An antibody Fv against a DUF7455 domain-containing protein

The target is a DUF7455 domain-containing protein from Cellulomonadaceae, possibly one domain of it: MTALTLDTLAPELTRQDRCDRCGAQAFVKATIPTADGMELLFCGHHFRAHELKLVAAGATIQDERHRIDEQAAERV

The starting binder is an antibody Fv: VH: QVQLVQSGAEVKKPGASVKVSCKASGYTSTDIPIHWVRQAPGQGLEWMGYINSYYRATKYNEKFKGKATMTSDTSASTAYMELSSLRSDDTAVYYCARALDYDSDSLAYWGQGTTVTVSS VL: DIVMTQSPSTLSASVGDRVTITCKASQSILMKLAWYQQKPGKAPKLLISDASTLQSGVPSRFSGSGSGTEFTLTISSLQPDDFATYFCQQYLGLPRTFGQGTKLEIK

Structure prediction before any mutation:
Amino acid sequence: MTALTLDTLAPELTRQDRCDRCGAQAFVKATIPTADGMELLFCGHHFRAHELKLVAAGATIQDERHRIDEQAAERV
Amino acid sequence: QVQLVQSGAEVKKPGASVKVSCKASGYTSTDIPIHWVRQAPGQGLEWMGYINSYYRATKYNEKFKGKATMTSDTSASTAYMELSSLRSDDTAVYYCARALDYDSDSLAYWGQGTTVTVSS
Amino acid sequence: DIVMTQSPSTLSASVGDRVTITCKASQSILMKLAWYQQKPGKAPKLLISDASTLQSGVPSRFSGSGSGTEFTLTISSLQPDDFATYFCQQYLGLPRTFGQGTKLEIK
């Protein structure tokens, strides 16, 4: 029951979620409260590039970067 | 040194379509998006969207969904933007543009612009 | 959409003047702001990225400052080549948006 109550209720990022900067698959969603709750999507690379400023702005981070290796393994 | 060279001016009638090309030369990287920006006569700049040919991904300004279709031909280092069902208020200069590198977001390289005129 | 509002819309100035153009965002864009210069019949030219970073080849009389919702472009001593229209642009969120432009004219 644990996986059903946690994993099925959490909206996961999918291959349809694309990095706002470059269009690569997004693995991070940042929500910026001072920008009216604007949601930004990032690939791993662009999240690392913006992370310090996002955190300083008080962003809420949905970090799914652990899935990068899972996605690569699935494509082999 | 990146250069973006666009196709020439177009004169179209209402209801027609037009396809503008943007050819990249120099150090061209397919994983850096090509953006499209519109400027109506005597007016400011409007971002239309971008295409990343490496990831086969597009992002559209909602205002231009259904009007603009962005595609690319990676083997020719060329991005395209097609405008459908042209109206007179589609008359504008259309620019393609690109960031300096993968880590940049501001538009350092610009094409010369393509004037599209829609008139009866 | 994030609305970018420039002021003034038109600015008359003389060679040698110091001018300041402002850009306000309708919500915070952090430091994700660029300034462009455009002359009639030409593509925009990038002057400043990330609010304050001067692009290579741009004269040092140009400078940018600000963060969050308010930003300025300053030209410390106007030259004849500087009479043009200037645009700010935010690139924090989608869609990217430009200010309406500031036309800098000879007084």

Binder residues carry H: for the heavy chain or L: for the light chain, and target residues have no prefix. Numbering runs sequentially along each chain, with no antibody scheme. Every structure here, and every effect on binding, comes from computation rather than experiment.

The site centers on a target loop running from Arg18 to Ala24. H:Tyr50, H:Asn52 and H:Lys59 hydrogen-bond to its backbone, while H:Lys59 pairs with Asp20 and H:Asp105 with Arg21. CDR-H3 also reaches the helical residues His45 and His46. The light chain covers Thr34, Met38 and the strand residue Leu40, along with a helical stretch from His50 to Ala57. Each candidate is built on the running best, initially the starting design, and compared with it.

1. Changing H:Tyr102 to Asp and H:Asp103 to His gives a poorer predicted binder. In CDR-H3, the tyrosine rests against Cys22, His45 and His46, with a backbone hydrogen bond to His46, and the aspartate hydrogen-bonds to His45. The candidate cannot be placed reliably on the target, so we cannot say what replaces these contacts or which edit is responsible. Neither is kept.

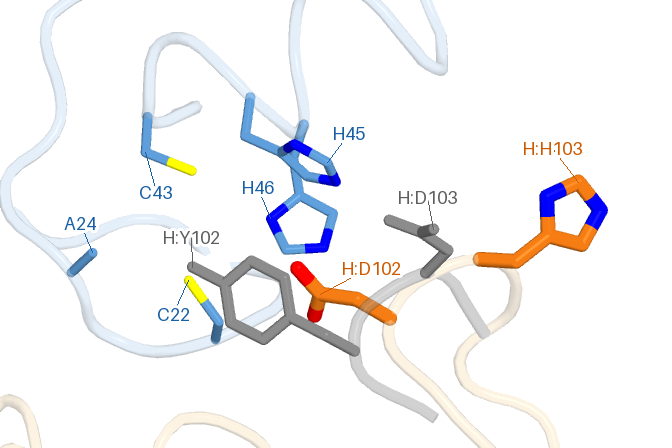
H:Tyr102 to Asp and H:Asp103 to His are laid onto the earlier pose, with old side chains gray, new ones orange, and target residues Cys22, Ala24, Cys43, His45 and His46 blue. Each close-up shows one of several predicted models, with close polar atoms joined by dashes; the text counts only contacts that most of the models share.

2. The edit of L:Lys32 to Asp is computed to be strongly favorable. This CDR-L1 lysine hydrogen-bonds to His50, whereas the aspartate forms salt bridges with Arg21 and Lys53. The likely explanation is that a positive charge near basic target residues gives way to a complementary negative one. Although L:Leu92 loses its contact with Ile32, this candidate becomes the running best.

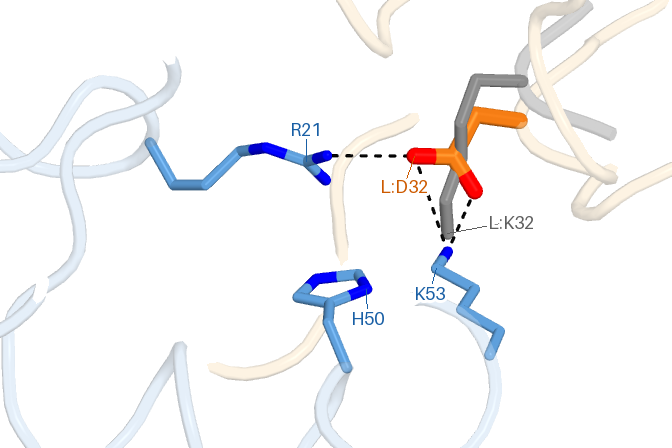
L:Lys32 to Asp is shown with Arg21, His50 and Lys53.

3. With H:Tyr102 to Trp and L:Leu92 to Met, the candidate ranks lower. Tryptophan keeps the His45 contact and the backbone bond to His46, but no longer lies against Cys22 or His46. In CDR-L3, leucine touches Met38 and Leu40, while methionine reaches only Leu40. Either loss of packing could contribute, and both edits are dropped.

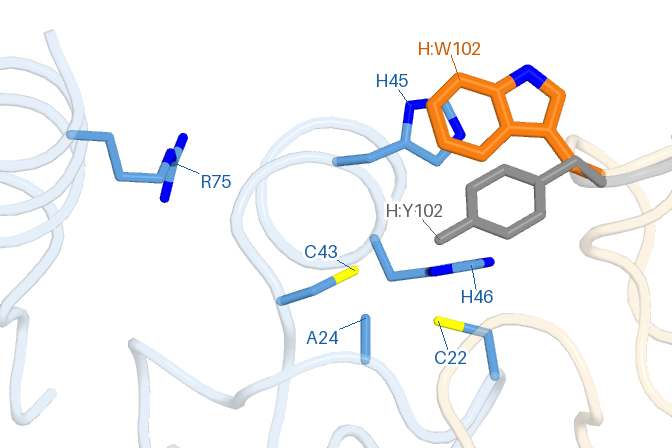
H:Tyr102 to Trp appears among target residues including Cys22, His45 and His46.

4. Pairing H:Tyr50 to Asp with L:Leu92 to Met makes a far poorer predicted binder. The CDR-H2 tyrosine lies along Asp20 to Gly23 and hydrogen-bonds to the backbone of Cys19, Asp20 and Gly23. Aspartate holds no lasting contact, and H:Lys59 loses its salt bridge with Asp20. Methionine this time preserves both Met38 and Leu40 contacts. That points to the missing tyrosine as the main cost, though the edit is not tested alone.

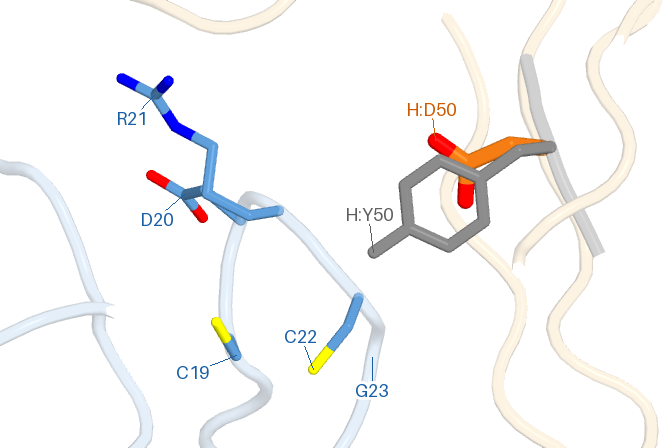
H:Tyr50 to Asp is shown beside the loop from Cys19 to Gly23.

5. The candidate carrying H:Tyr55 to Asn and H:Tyr102 to Arg ranks about level with the running best. H:Tyr55 sits against Gly23 and Ala24, which asparagine only grazes. Arginine retains the His45 contact and the backbone bond to His46, giving up the ring's other packing. Neither ring seems indispensable, but the pair brings no gain and is not carried forward.

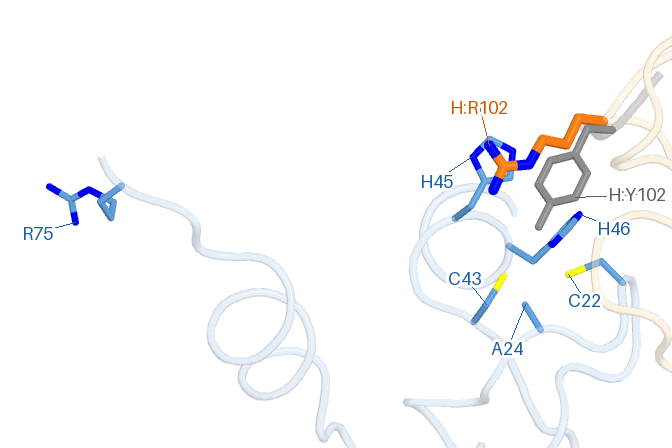
H:Tyr102 to Arg is drawn with neighbors including Cys22, His45 and His46.

6. Together, H:Tyr54 to Arg and L:Leu30 to Val are computed to be unfavorable. The CDR-H2 position has no stable target contact with either side chain, and in CDR-L1 valine touches Lys53 just as leucine does. The contacts do not explain the decline, and the running best stands.

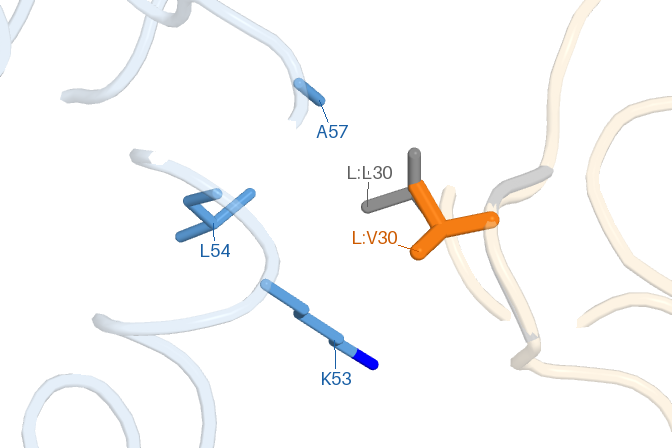
L:Leu30 to Val is shown with Lys53, Leu54 and Ala57.

7. Taking H:Tyr102 to Thr leaves predicted binding essentially unchanged. The ring's packing against Cys22, His45 and His46 disappears, and threonine makes backbone hydrogen bonds to both histidines. Since so small a residue can stand in, the backbone may matter more here than the aromatic surface. Tyrosine stays in the running best.

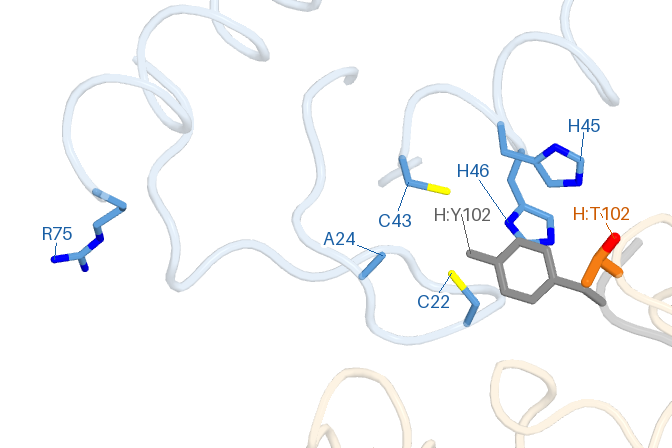
H:Tyr102 to Thr appears with target residues including Cys22, His45 and His46.

8. Shortening L:Gln27 to Asn is computed to be neutral. This CDR-L1 glutamine only brushes Thr34 and Met38, and asparagine similarly brushes Thr34 and Ala35, so little seems to depend on the amide's reach. Elsewhere, the salt bridge from H:Lys59 to Asp20 drops out without an evident penalty. The edit is not adopted.

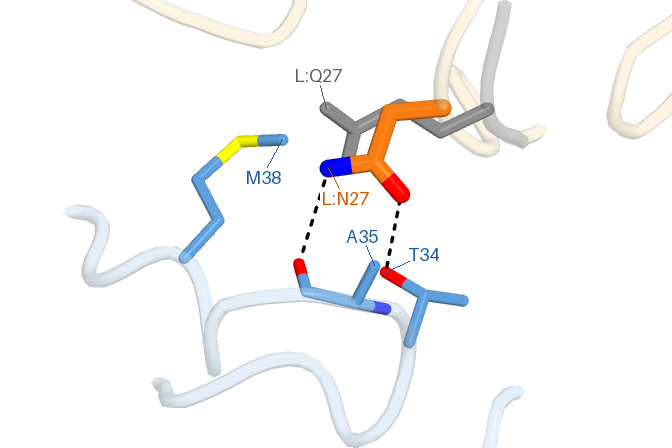
L:Gln27 to Asn is shown near Thr34, Ala35 and Met38.

9. After the edit of L:Tyr91 to Ile, the candidate ranks about the same. Both residues hydrogen-bond to Arg21 through their backbone, which probably explains why this CDR-L3 position accepts a different side chain. L:Arg96 now sits close to the similarly charged Arg21. The running best is unchanged.

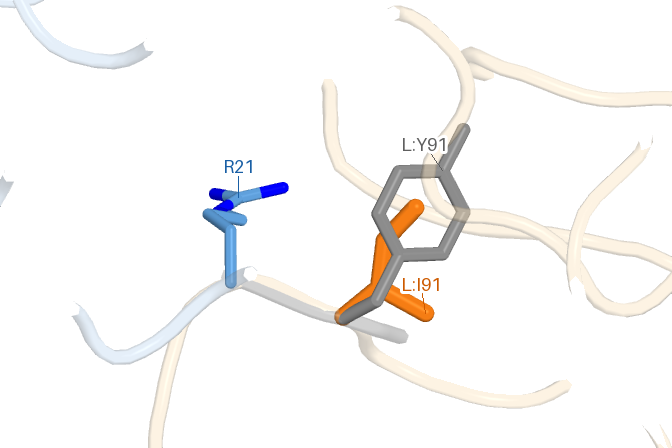
L:Tyr91 to Ile is drawn beside Arg21.

10. Combining H:Tyr102 to Arg with L:Asp32 to Glu yields a comparable predicted binder. Arginine again keeps the His45 contact and the backbone bond to His46. Glutamate preserves the salt bridges to Arg21 and Lys53, although L:Leu30 loses touch with Lys53. The negative charge therefore seems more important than the exact length of the side chain bearing it. Neither edit is retained.

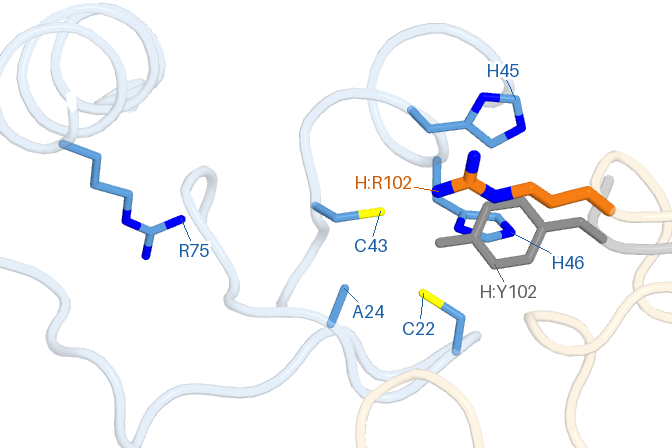
H:Tyr102 to Arg is shown with a target patch that includes Cys22, His45 and His46.

11. Changing H:Asn52 to Asp is computed to be unfavorable. The CDR-H2 asparagine touches Cys22 and hydrogen-bonds to its backbone. Aspartate moves both interactions to Gly23, while H:Tyr50 shifts a backbone bond from Gly23 to Cys22 and stops packing against Arg21 and Gly23. A carboxylate cannot donate a hydrogen bond as an amide can, which may unsettle the fit to this loop. The edit is discarded.

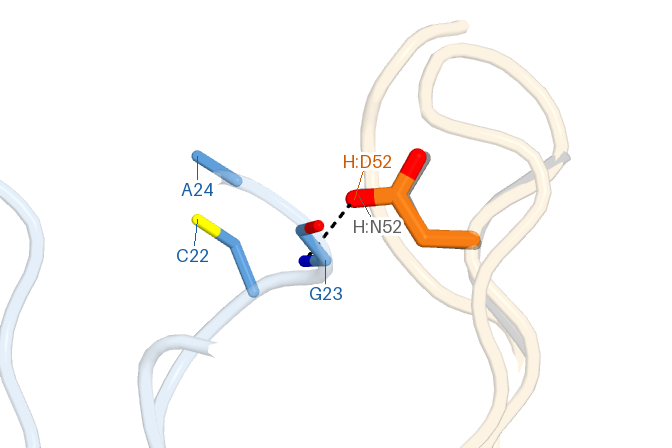
H:Asn52 to Asp appears alongside Cys22, Gly23 and Ala24.

12. With H:Tyr54 to Arg and L:Met31 to Ile, the ranking hardly moves. Neither original residue engages the target consistently. Nor does arginine, and isoleucine just skims Lys53. Tolerance of arginine here suggests that L:Leu30 to Val is the costly edit in candidate 6, although neither is tested alone. The running best stays.

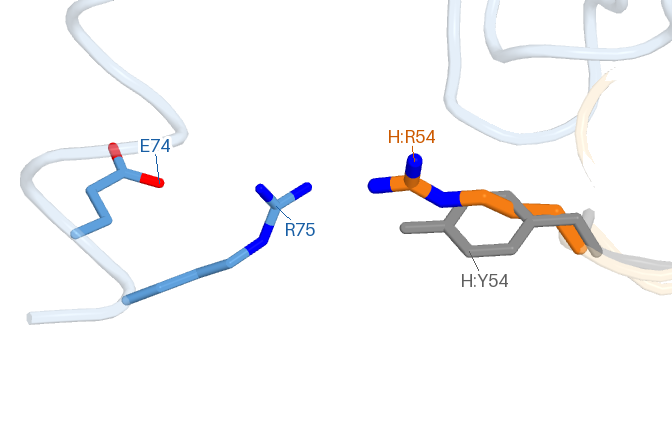
H:Tyr54 to Arg is shown with Glu74 and Arg75.

13. The edits L:Ile29 to Val and L:Tyr91 to His are computed to be neutral together. The CDR-L1 position has no persistent target contact before or after. Histidine makes only glancing contact with Arg21 in place of tyrosine's backbone bond, and L:Arg96 again approaches Arg21. The pair is not taken forward.

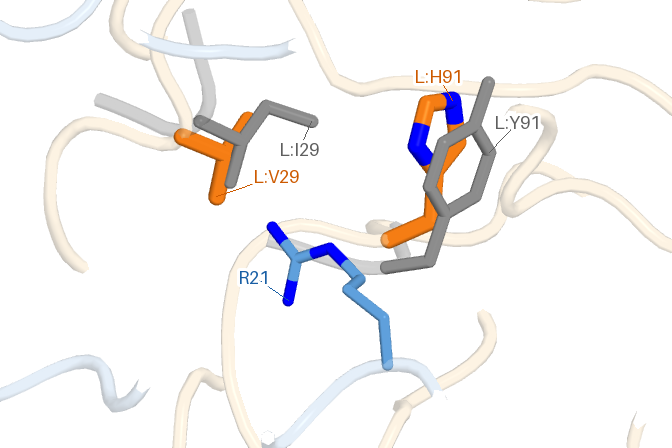
L:Tyr91 to His and L:Ile29 to Val are drawn with Arg21.

14. The candidate with L:Leu92 to Tyr ranks far lower. Leucine fits against Met38 and Leu40, while tyrosine keeps Leu40 but exchanges Met38 for Ile32. A bulky ring with a polar tip plausibly suits this nonpolar patch less well, though the contact change alone hardly accounts for so large a drop. Leucine remains.

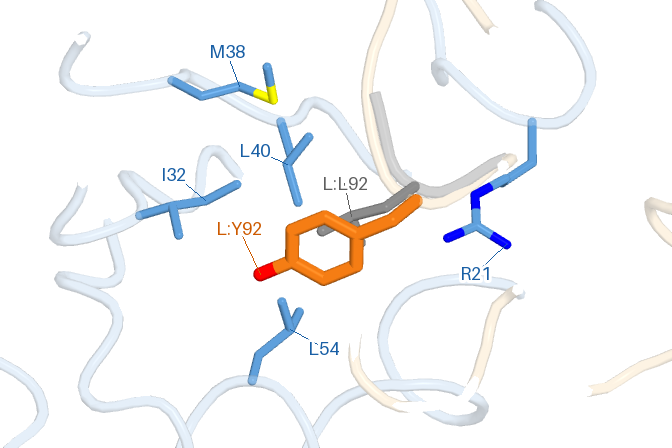
L:Leu92 to Tyr is shown among Arg21, Ile32, Met38, Leu40 and Leu54.

15. Changing H:Asn52 to Ser and L:Tyr91 to His produces a better predicted binder. Serine keeps the hydrogen bond to the Cys22 backbone without asparagine's packing, and histidine keeps the backbone bond to Arg21. New contacts join H:Tyr55 to Cys22, H:Ala57 to Arg18 and L:Gln27 to Thr34, while H:Tyr50 gives up its bond to the Asp20 backbone and its Arg21 contact. A smaller hydrogen-bond donor may let CDR-H2 settle against the loop. Histidine's neutral showing in candidate 13 also points toward serine, without isolating it. Both edits enter the new running best.

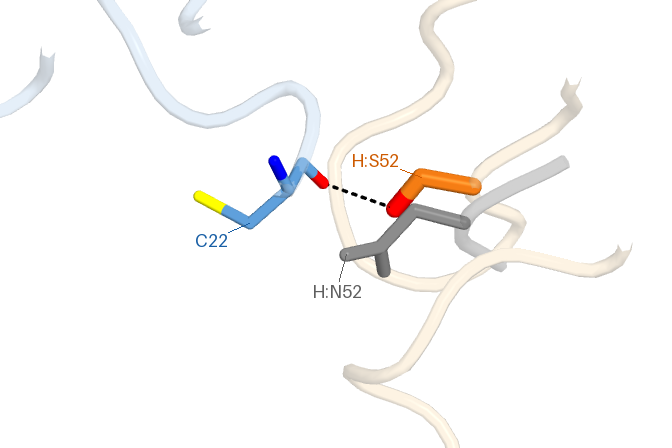
H:Asn52 to Ser is drawn beside Cys22.

16. Adding H:Ser29 to Phe and H:Pro33 to Val leaves the candidate ranked about equal. In CDR-H1, neither serine nor phenylalanine holds a target contact, and valine rests against Cys22 as proline does. Elsewhere, L:Asp32 trades its Lys53 salt bridge for a hydrogen bond to His50, L:Leu92 loses a backbone bond to Arg21, and L:Leu30 gains Leu54. These and other shifts may offset one another. Neither edit is kept.

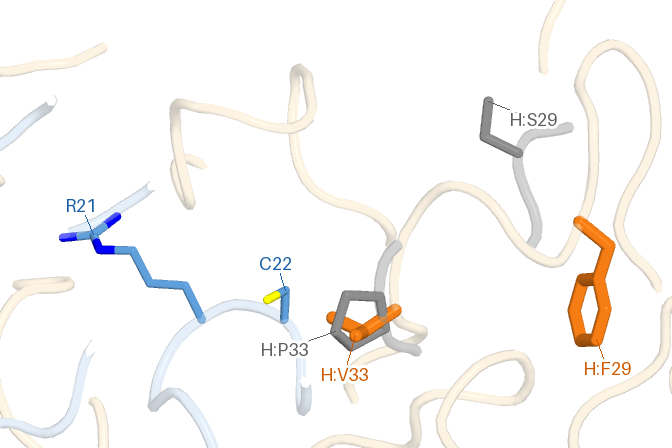
H:Pro33 to Val and H:Ser29 to Phe appear with Arg21 and Cys22.

17. The edit of H:Pro33 to Tyr is computed to be strongly unfavorable. Proline sits against Cys22, but tyrosine, despite its size, scarcely meets it. H:Tyr50 also loses its packing against Asp20, and H:Ala57 against Arg18. With valine tolerated, the likely problem is a ring too large for the space beside the loop. Proline stays.

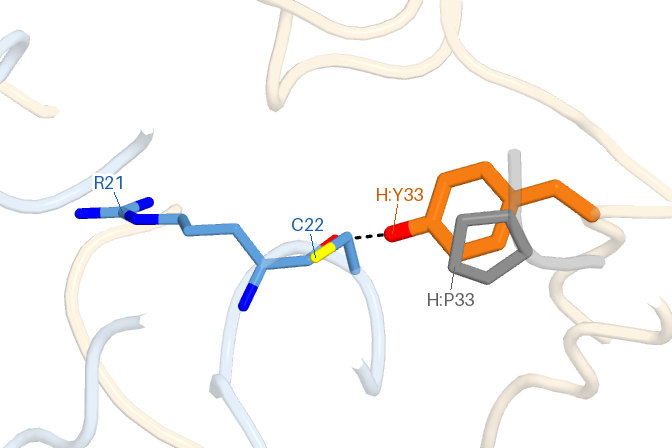
H:Pro33 to Tyr is shown next to Arg21 and Cys22.

18. Switching H:Arg56 to Asp makes no appreciable difference to predicted binding. Neither side chain at this CDR-H2 position maintains contact with the target, which probably explains why even a charge reversal is tolerated. The edit is left out.

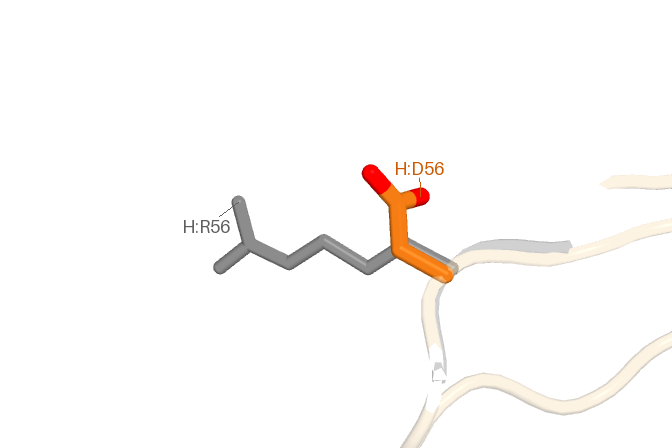
H:Arg56 to Asp is shown with no target residue near enough to draw.

The overall best is candidate 15, which carries L:Lys32 to Asp, H:Asn52 to Ser and L:Tyr91 to His. It ranks far higher than the starting design, and its interface is predicted with moderate confidence.

Its sequence is: VH: QVQLVQSGAEVKKPGASVKVSCKASGYTSTDIPIHWVRQAPGQGLEWMGYISSYYRATKYNEKFKGKATMTSDTSASTAYMELSSLRSDDTAVYYCARALDYDSDSLAYWGQGTTVTVSS VL: DIVMTQSPSTLSASVGDRVTITCKASQSILMDLAWYQQKPGKAPKLLISDASTLQSGVPSRFSGSGSGTEFTLTISSLQPDDFATYFCQQHLGLPRTFGQGTKLEIK

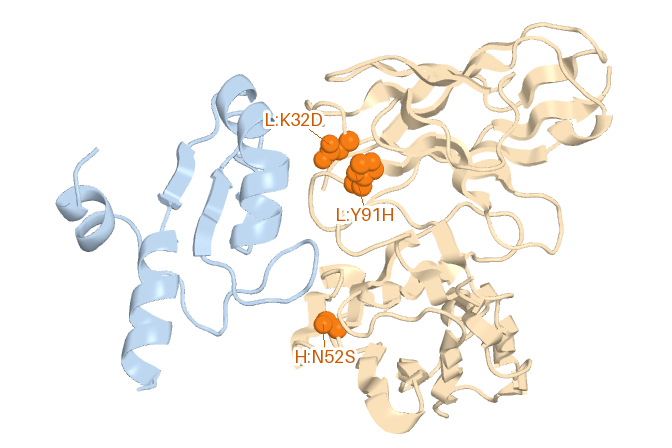
The whole final complex has the target in pale blue, the binder in pale orange, and side chains that differ from the start as orange spheres.

So what does this target want from a binder? The predictions most clearly favor an acidic side chain at L:32, facing Arg21 and Lys53, with Asp or apparently Glu serving. Along the loop around Cys22, they favor tyrosine at H:50, a small neutral hydrogen-bond donor such as serine at H:52, and a compact residue such as proline or valine at H:33. Leucine is preferred at L:92, against Met38 and Leu40, and more tentatively at L:30. H:102 and L:91, which hydrogen-bond through their backbones, accept a wider range of side chains.

The predictions argue against lysine at L:32, a bulky ring like tyrosine's at H:33 or L:92, and aspartate at H:52 or, probably, H:50. Negative charge is favored where it meets the target's basic side chains, while the positions lying against the backbone around Cys22 do better with neutral donors that fit closely.